Minibinder substitutions against an Elusimicrobiota flavin reductase-like protein

Target, a flavin reductase-like domain-containing protein from unclassified Elusimicrobiota (possibly one domain of it): MVQERKKIIDAVNKITYGLYVLSSVSNDGKINGQICNTIFQITSIPLRVAVGINKQNYTFELIKESGVFAINVLKQSQIDFVPIFGLKSGRTMNKFENLKYHPGFTKSPILDDILSWMECKIVSGMTADCGTHTLFIADVVDGFTVSNEEPLTYKYYRDSRTK

Starting binder, 82 residues: RREVRTRAEARDFVIDVLTLPGPGFQEYPSDTRLFVLEDDDGDLYVVTDRPDGTVQYFDEDGLEIPAQPGLTVLFELRAEEL

Backbone model:
């Protein structure tokens, strides 16, 4: 039972991911960001991305309310962002406290020192409830490449923690 | 066999388990209780106990598992310590 399930999970764990800070803003200006690995481009015309977001996360509430978010593509050198943005809730703390950022066109916070960013608006009627997560489909409405460094991958993050 | 003997090692173990793909990147309110536990065979587990009463058990590979009896608490942390 556990052996069979573990073999399946091992196979699923071969899926490769990037690591991103997914950021958003509420209608009254509250901001948050979270680590997200469940992001991919779904179509080119129209230019759309898909994101899977845990319903228990504060960023989920912001996105559900405002309908907007930004994807902050992290640099390989930014592995320290993962525990900060990935495990702590921004409901009671400011994850952006010691970071430089600016509001985008959507007013979602965009980190200044990253690889690239894109701003997204959720496509009405294309959201899926996947149990623990909601899958959002979004139009990419703005974007910019900030630097030429290597993107942060989930594999690189995990390798950096291997002892 | 991984061993957790200090609070710092417990913190690192919790981070390692909770950032595996199985649990995904769940956010925890600062007053969430986090436990490192051991069974009779010496295998390690993480339990998360959120303020809203949600409790989840994870094995050391990050797989969420059903609640298990007979686990010994080695360390109790709070999410604010991560």
């Amino acid at each position: 039972m556990v052996q069979e399930r573990k073999k399946i999970i091992d196979a699923v764990n071969k899926i490769t991911y990037g690591l991103y800070v997914l950021s958003s803003v509420s209608n009254d200006g509250k901001i948050n960001g979270q680590i997200c690995n469940t992001i991919f481009q779904i179509t080119s015309i129209p230019l759309r991305v898909a994101v899977g977001i845990n319903k228990q996360n504060y960023t989920f509430e912001l996105i559900k309310e405002s309908g907007v978010f930004a994807i902050n593509v992290l640099k390989q050198s930014q592995i320290d962002f993962v525990p900060i943005f990935g495990l702590k809730s921004g409901r009671t703390m400011n994850k952006f406290e010691n970071l430089k950022y600016h509001p985008g066109f959507t007013k979602s916070p965009i980190l200044d020192d990253i690889l690239s960013w894109m701003e997204c608006k959720i496509v009405s009627g294309m959201t899926a409830d996947c149990g623990t997560h909601t899958l959002f489909i979004a139009d990419v409405v703005d974007g910019f490449t900030v630097s030429n460094e290597e993107p942060l991958t989930y594999k690189y993050y995990r390798d950096s923690r291997t002892k | 066999r991984r061993e957790v003997r200090t609070r710092a090692e417990a913190r690192d173990f919790v981070i390692d388990v909770l950032t595996l793909p199985g649990p995904g990147f769940q956010e925890y309110p600062s007053d969430t209780r986090l436990f490192v536990l051991e069974d009779d065979d010496g295998d390690l587990y993480v339990v998360t106990d959120r303020p809203d009463g949600t409790v989840q058990y994870f094995d050391e590979d990050g797989l969420e598992i059903p609640a298990q009896p007979g686990l010994t608490v080695l360390f109790e942390l709070r999410a604010e310590e991560l």

The site combines helices, strands and loops. The binder's first helix lies against target L87, Y154, Y157, R158 and R161. The following loop places binder F25 among target L19, I35 and N37, and runs binder E27 and Y28 past target N57, L87, S89 and K95. Binder D61 and L63 meet target K6 and I9.

All structures and effects on binding are computed predictions, not measurements. Each trial modifies the current lead and is compared with it.

Trial 1. Carrying D12N, the complex is predicted to be about as stable as the current lead. In the binder's first helix, both aspartate and asparagine only graze target R161, so the charge probably contributes little in this pose. D12 stays.

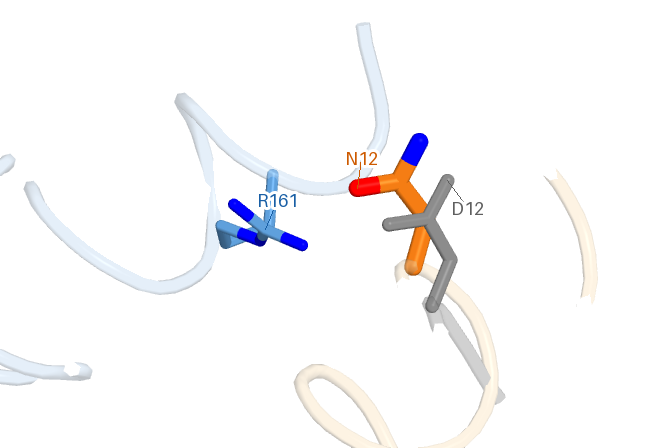
D12N beside target R161, with the old side chain gray, the new one orange and target residues blue. Dashes in these pictures mark polar contacts in a single prediction; the text follows the consensus of the predictions, so the two can differ.

Trial 2. The predicted outcome of E27L for target engagement is a loss. The binder's loop glutamate forms a salt bridge with target K95 and hydrogen-bonds to the target Y58 backbone. Leucine can do neither, and rests against target Q34, N57, G86 and L87. That packing apparently cannot replace the polar bonds, and E27 is kept.

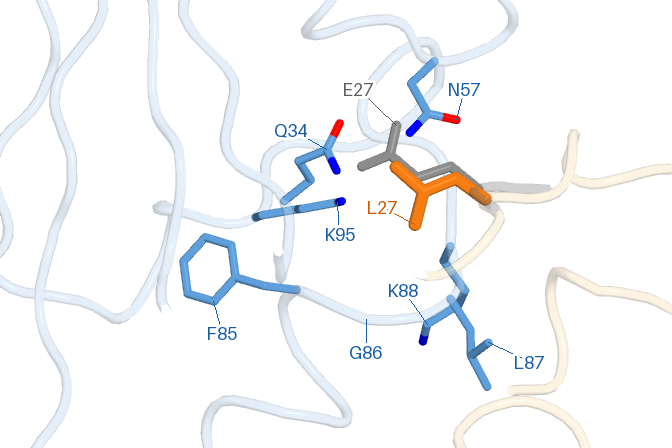
E27L with target Q34, N57, L87 and K95.

Trial 3. L20F on the binder leaves predicted binding roughly flat. Leucine and phenylalanine both lean on target R158 from the first helix, and the ring finds no additional partner. Either hydrophobic side chain seems adequate, and L20 remains.

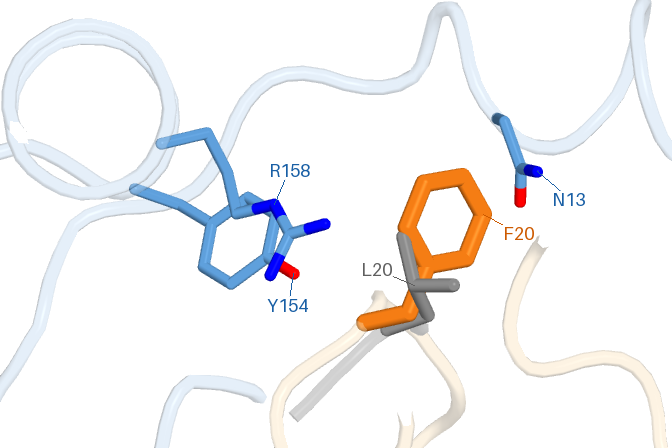
L20F with target N13, Y154 and R158.

Trial 4. With Y28P, predicted binding deteriorates. The binder's loop tyrosine packs against target L87 and makes backbone-to-backbone hydrogen bonds with target L87 and S89. The proline variant cannot be placed reliably, so its contacts are unknown. Proline lacks an amide hydrogen and restricts the backbone, which may disrupt this pairing. Y28 stays.

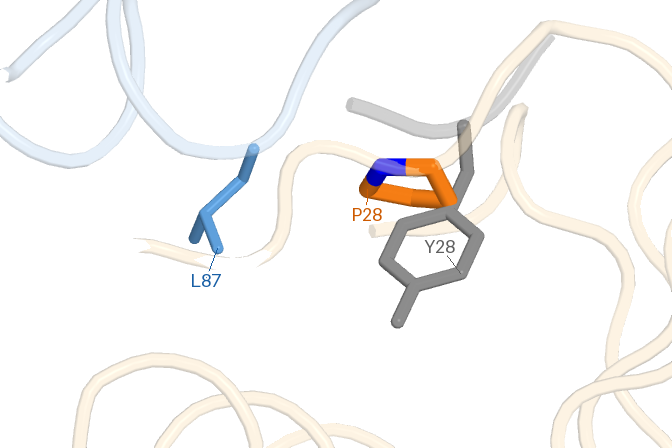
Y28P beside target L87.

Trial 5. Carrying P23D, the modelled complex appears more stable than the current lead. The loop proline has no consistent partner, whereas aspartate sits against target H133 and forms a backbone hydrogen bond with it. Neighboring binder G22 and G24 gain backbone hydrogen bonds to target N37, although binder P21 and F25 lose some packing. Releasing the proline's constraint may matter more than adding charge. P23D is carried forward.

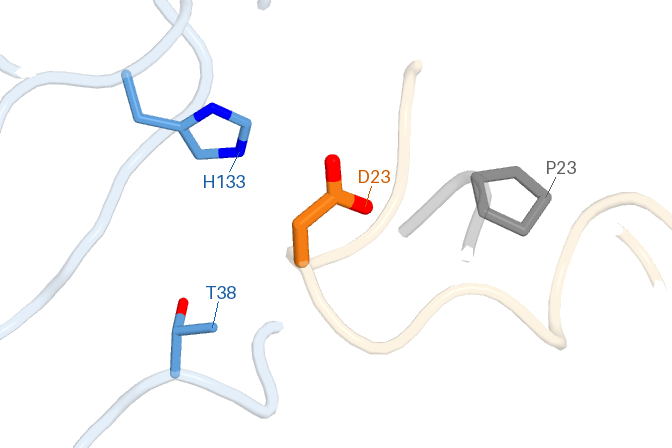
P23D with target T38 and H133, the old binder overlaid on the new pose.

Trial 6. For L63I, the computed outcome is an improvement. This binder loop position keeps its packing on target I9 and now also touches target K6, suggesting that isoleucine's branching suits the target helix. Elsewhere, binder E27 gains a hydrogen bond to target T59 and binder T19 loses one to target Y157, so the benefit may not be purely local. L63I joins the current lead.

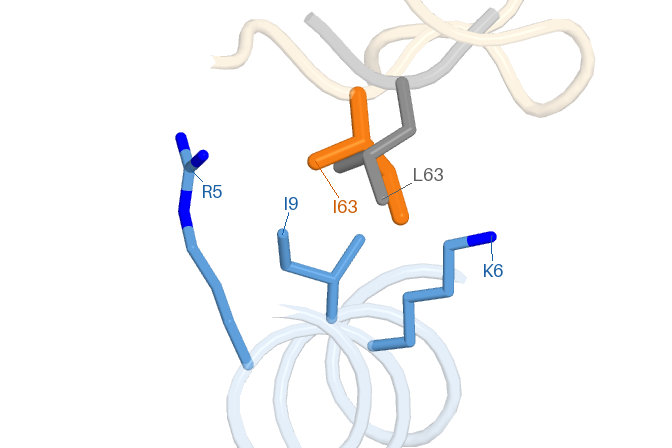
L63I with target R5, K6 and I9.

Trial 7. G22Y on the binder sends predicted binding down. The loop glycine makes backbone hydrogen bonds with target Y17 and N37. Tyrosine keeps the N37 bond, packs against target N13, Y17, Y154 and R158, and hydrogen-bonds to R158. However, binder D16 and T19 lose their own hydrogen bonds to that arginine. The long, polar-tipped ring may compete with the binder helix for it. G22 is kept.

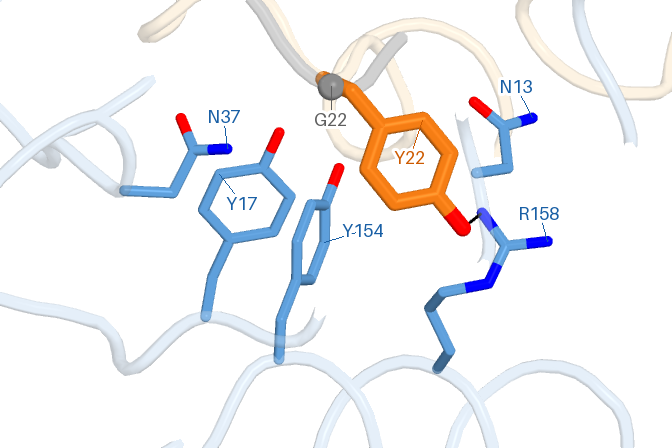
G22Y with target N13, Y17, N37, Y154 and R158.

Trial 8. With G22D, binding is expected to deteriorate. Aspartate retains the backbone bond to target N37, loses the one to target Y17 and adds no packing. Binder D12, I15 and D16 also lose contacts with target R161 or R158. A carboxylate is plausibly a poor match for the nearby target tyrosine rings, and the substitution is dropped.

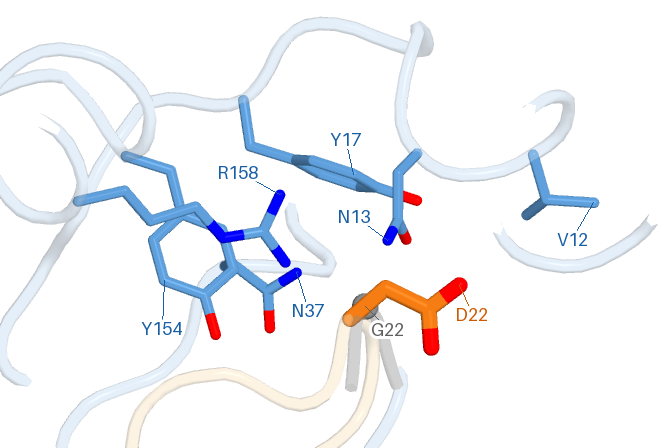
G22D with target N13, Y17, N37 and Y154.

Trial 9. Carrying Y28N, the complex is predicted to be less stable than the current lead. Asparagine preserves the backbone pairing with target L87 and S89 and adds a hydrogen bond to the L87 backbone, but gives up the ring's packing on that leucine. Binder G22 also loses its backbone bonds. Backbone pairing alone appears insufficient here, and Y28 is retained.

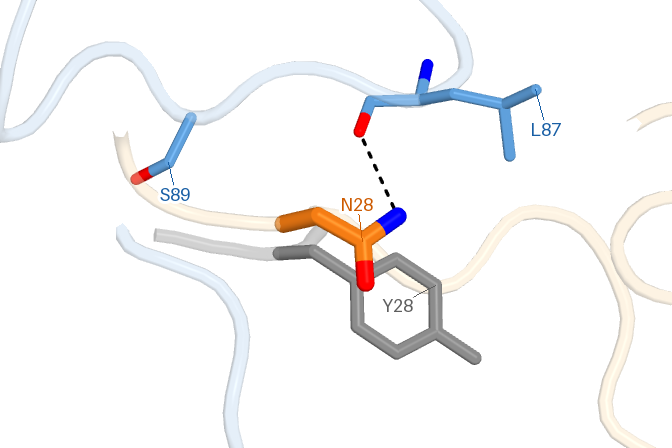
Y28N with target L87 and S89.

Trial 10. The modelled outcome of L18F is a loss of engagement. Leucine in the binder's first helix packs against target L87, which phenylalanine hardly reaches. Binder L20 and G22 lose backbone hydrogen bonds as well. The rigid ring may fit poorly and disturb the adjoining loop, so L18 stays.

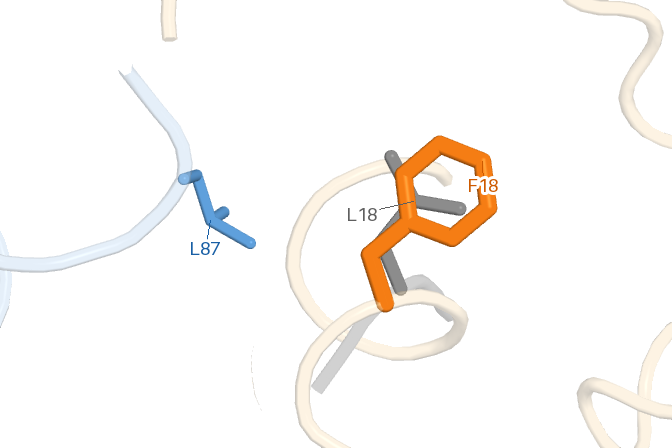
L18F beside target L87.

Trial 11. I15L on the binder lowers predicted binding. Isoleucine in the first helix rests on target R161, while leucine only brushes target R161 and L87. As the two are the same size, shape is the likely cause, though the contact change is small. I15 is kept.

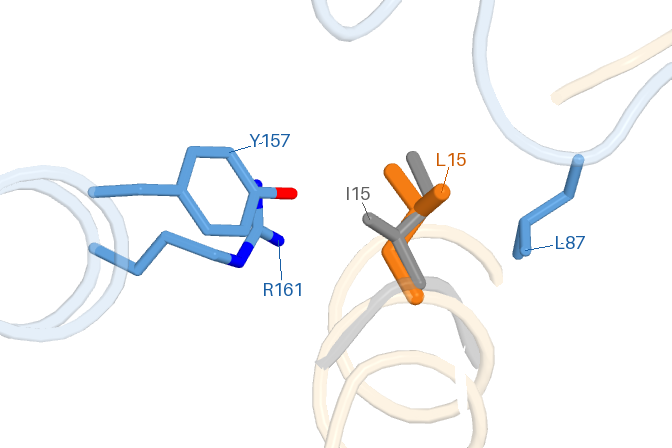
I15L with target L87, Y157 and R161.

Trial 12. With E27W, predicted binding deteriorates sharply. In the current lead, the glutamate hydrogen-bonds with target N32, N57, Y58 and T59 and pairs with target K95. The tryptophan variant yields no trustworthy pose. A bulky, uncharged ring probably cannot serve this polar pocket, and E27 remains.

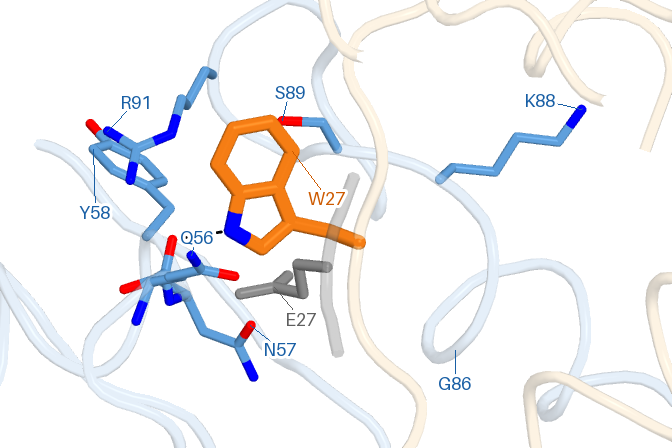
E27W with target N57, Y58, K88 and S89.

Trial 13. Carrying G22L, the modelled complex appears more stable than the current lead. Leucine keeps the backbone bond to target N37 and replaces the one to target Y17 with packing against target N13, Y17 and Y154. Binder G24 gains a backbone bond to target Q34, and binder F25 regains target Y154. Unlike tyrosine and aspartate, leucine leaves the binder helix's bonds to target R158 intact, suggesting that a medium, nonpolar side chain fits best. G22L is carried forward.

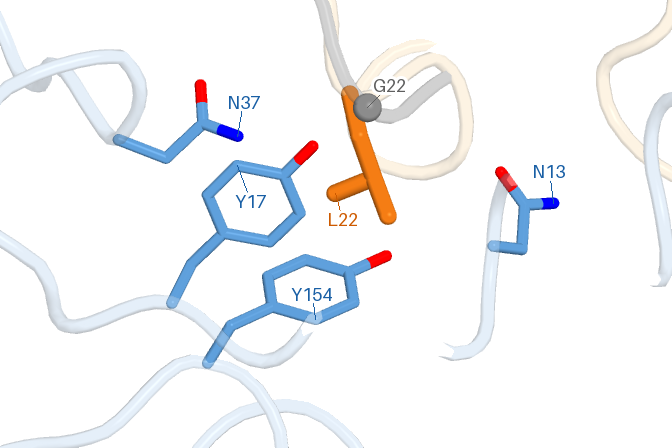
G22L with target N13, Y17, N37 and Y154.

Trial 14. The predicted outcome of E27D is a large loss. Aspartate keeps the charge and the bonds to target N57 and Y58, but loses those to target N32 and T59 and pairs with target R91 instead of K95. The binder helix also loses hydrogen bonds to target R158. Glutamate's extra methylene seems necessary to reach the whole pocket, and E27 stays.

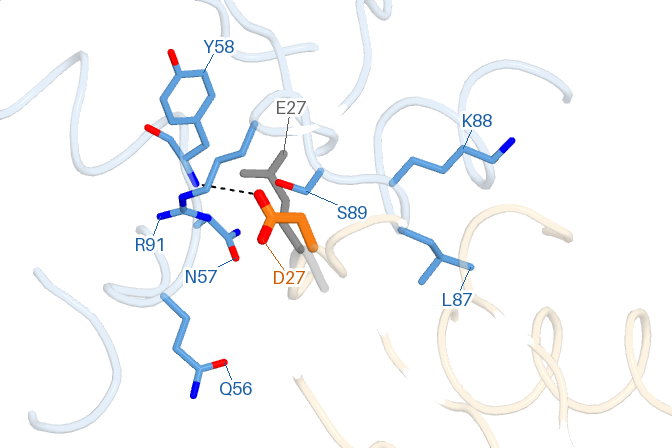
E27D with target N57, Y58, S89 and R91.

Trial 15. E27P on the binder sends predicted binding far down. Proline still touches target N57 and S89, but all of the position's hydrogen bonds and its salt bridge disappear. Binder D23 and G24 lose contacts too. With neither a carboxylate nor an amide hydrogen, proline presumably cannot anchor the loop. It is not adopted.

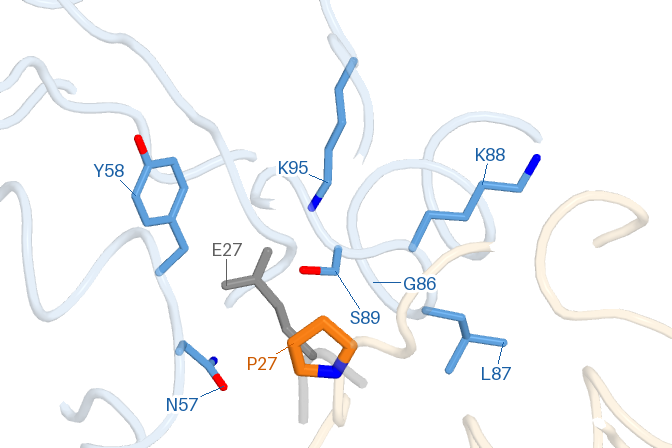
E27P with target N57, Y58, S89 and K95.

Trial 16. With L82A, computed binding deteriorates markedly. The binder's C-terminal leucine packs against target L87 and K88, whereas alanine makes only a backbone hydrogen bond to K88. Binder L22 also loses its contact with target Y17. Nonpolar cover over the target's L87 loop appears important, and L82 is kept.

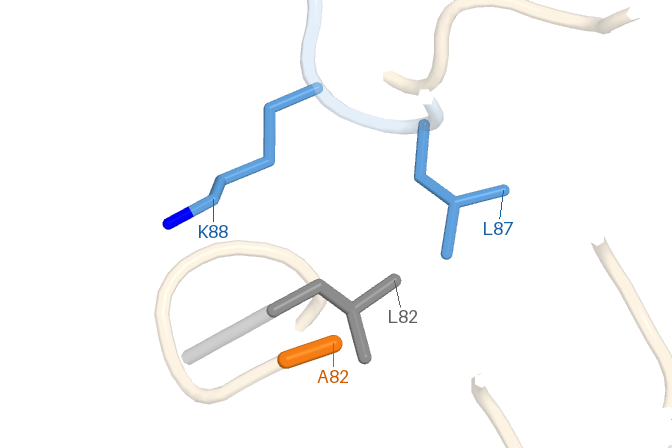
L82A with target L87 and K88.

Trial 17. Carrying D16Q, the complex is predicted to be about as stable as the current lead. The helix aspartate has a salt bridge with target R161 and a backbone bond to target R158, while glutamine merely skims both. Binder T19 gains a backbone bond to R158, which may compensate. The salt bridge seems dispensable, but with no gain D16 stays.

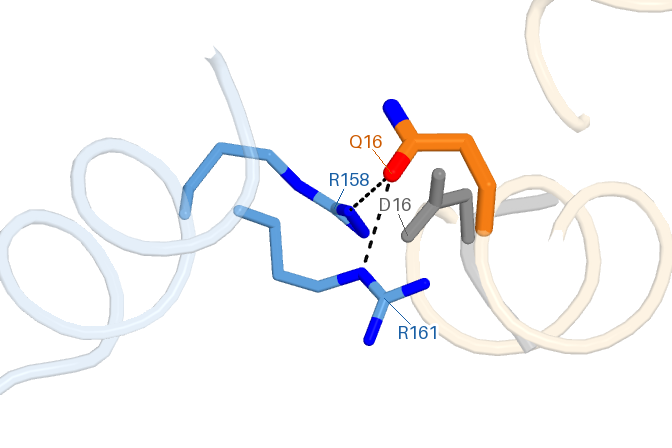
D16Q with target R158 and R161.

Trial 18. For F25L, the predicted outcome is a large loss. The binder's loop phenylalanine sits among target L19, I35, N37 and Y154, with a backbone bond to target N57. Leucine keeps only target I35 of these and touches target G86 and L87 as the pose shifts. The ring probably fills this pocket and holds the loop in register. F25 is retained.

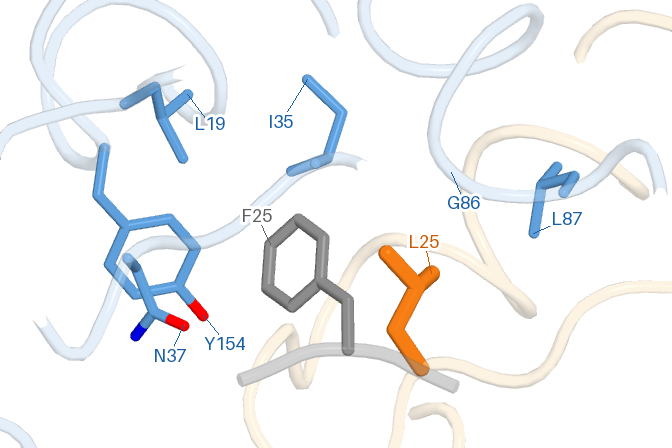
F25L with target L19, I35, N37, L87 and Y154.

The best design combines G22L+P23D+L63I. It is predicted to bind far better than the starting binder, with a confidently modelled interface.

Final binder: RREVRTRAEARDFVIDVLTLPLDGFQEYPSDTRLFVLEDDDGDLYVVTDRPDGTVQYFDEDGIEIPAQPGLTVLFELRAEEL

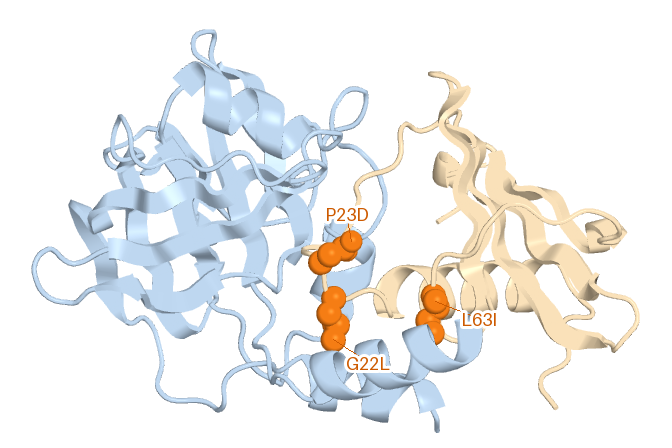
The final complex, with the target pale blue, the binder pale orange and side chains that differ from the start as orange spheres.

The predictions favor an interface carried by the binder loop from positions 22 to 28, supported by the C-terminal leucine. Binder position 27 wants glutamate, with both the charge and the reach to engage target N32, T59 and K95. Binder position 25 wants an aromatic ring against target L19, I35 and Y154. Around target L87, the predictions favor binder L18, Y28 and L82 for nonpolar packing, with Y28 also pairing through its backbone.

Binder position 22 does best with a medium hydrophobic side chain against target Y17 and Y154, and position 23 prefers aspartate to proline beside target H133. Isoleucine is favored over leucine at binder positions 15 and 63. Binder positions 12 and 16 tolerate neutral amides, and position 20 accepts phenylalanine.

The predictions argue against replacing binder E27, even with aspartate, shrinking binder F25 or L82, putting proline or asparagine at position 28, placing tyrosine or aspartate at position 22, or enlarging binder L18 to phenylalanine.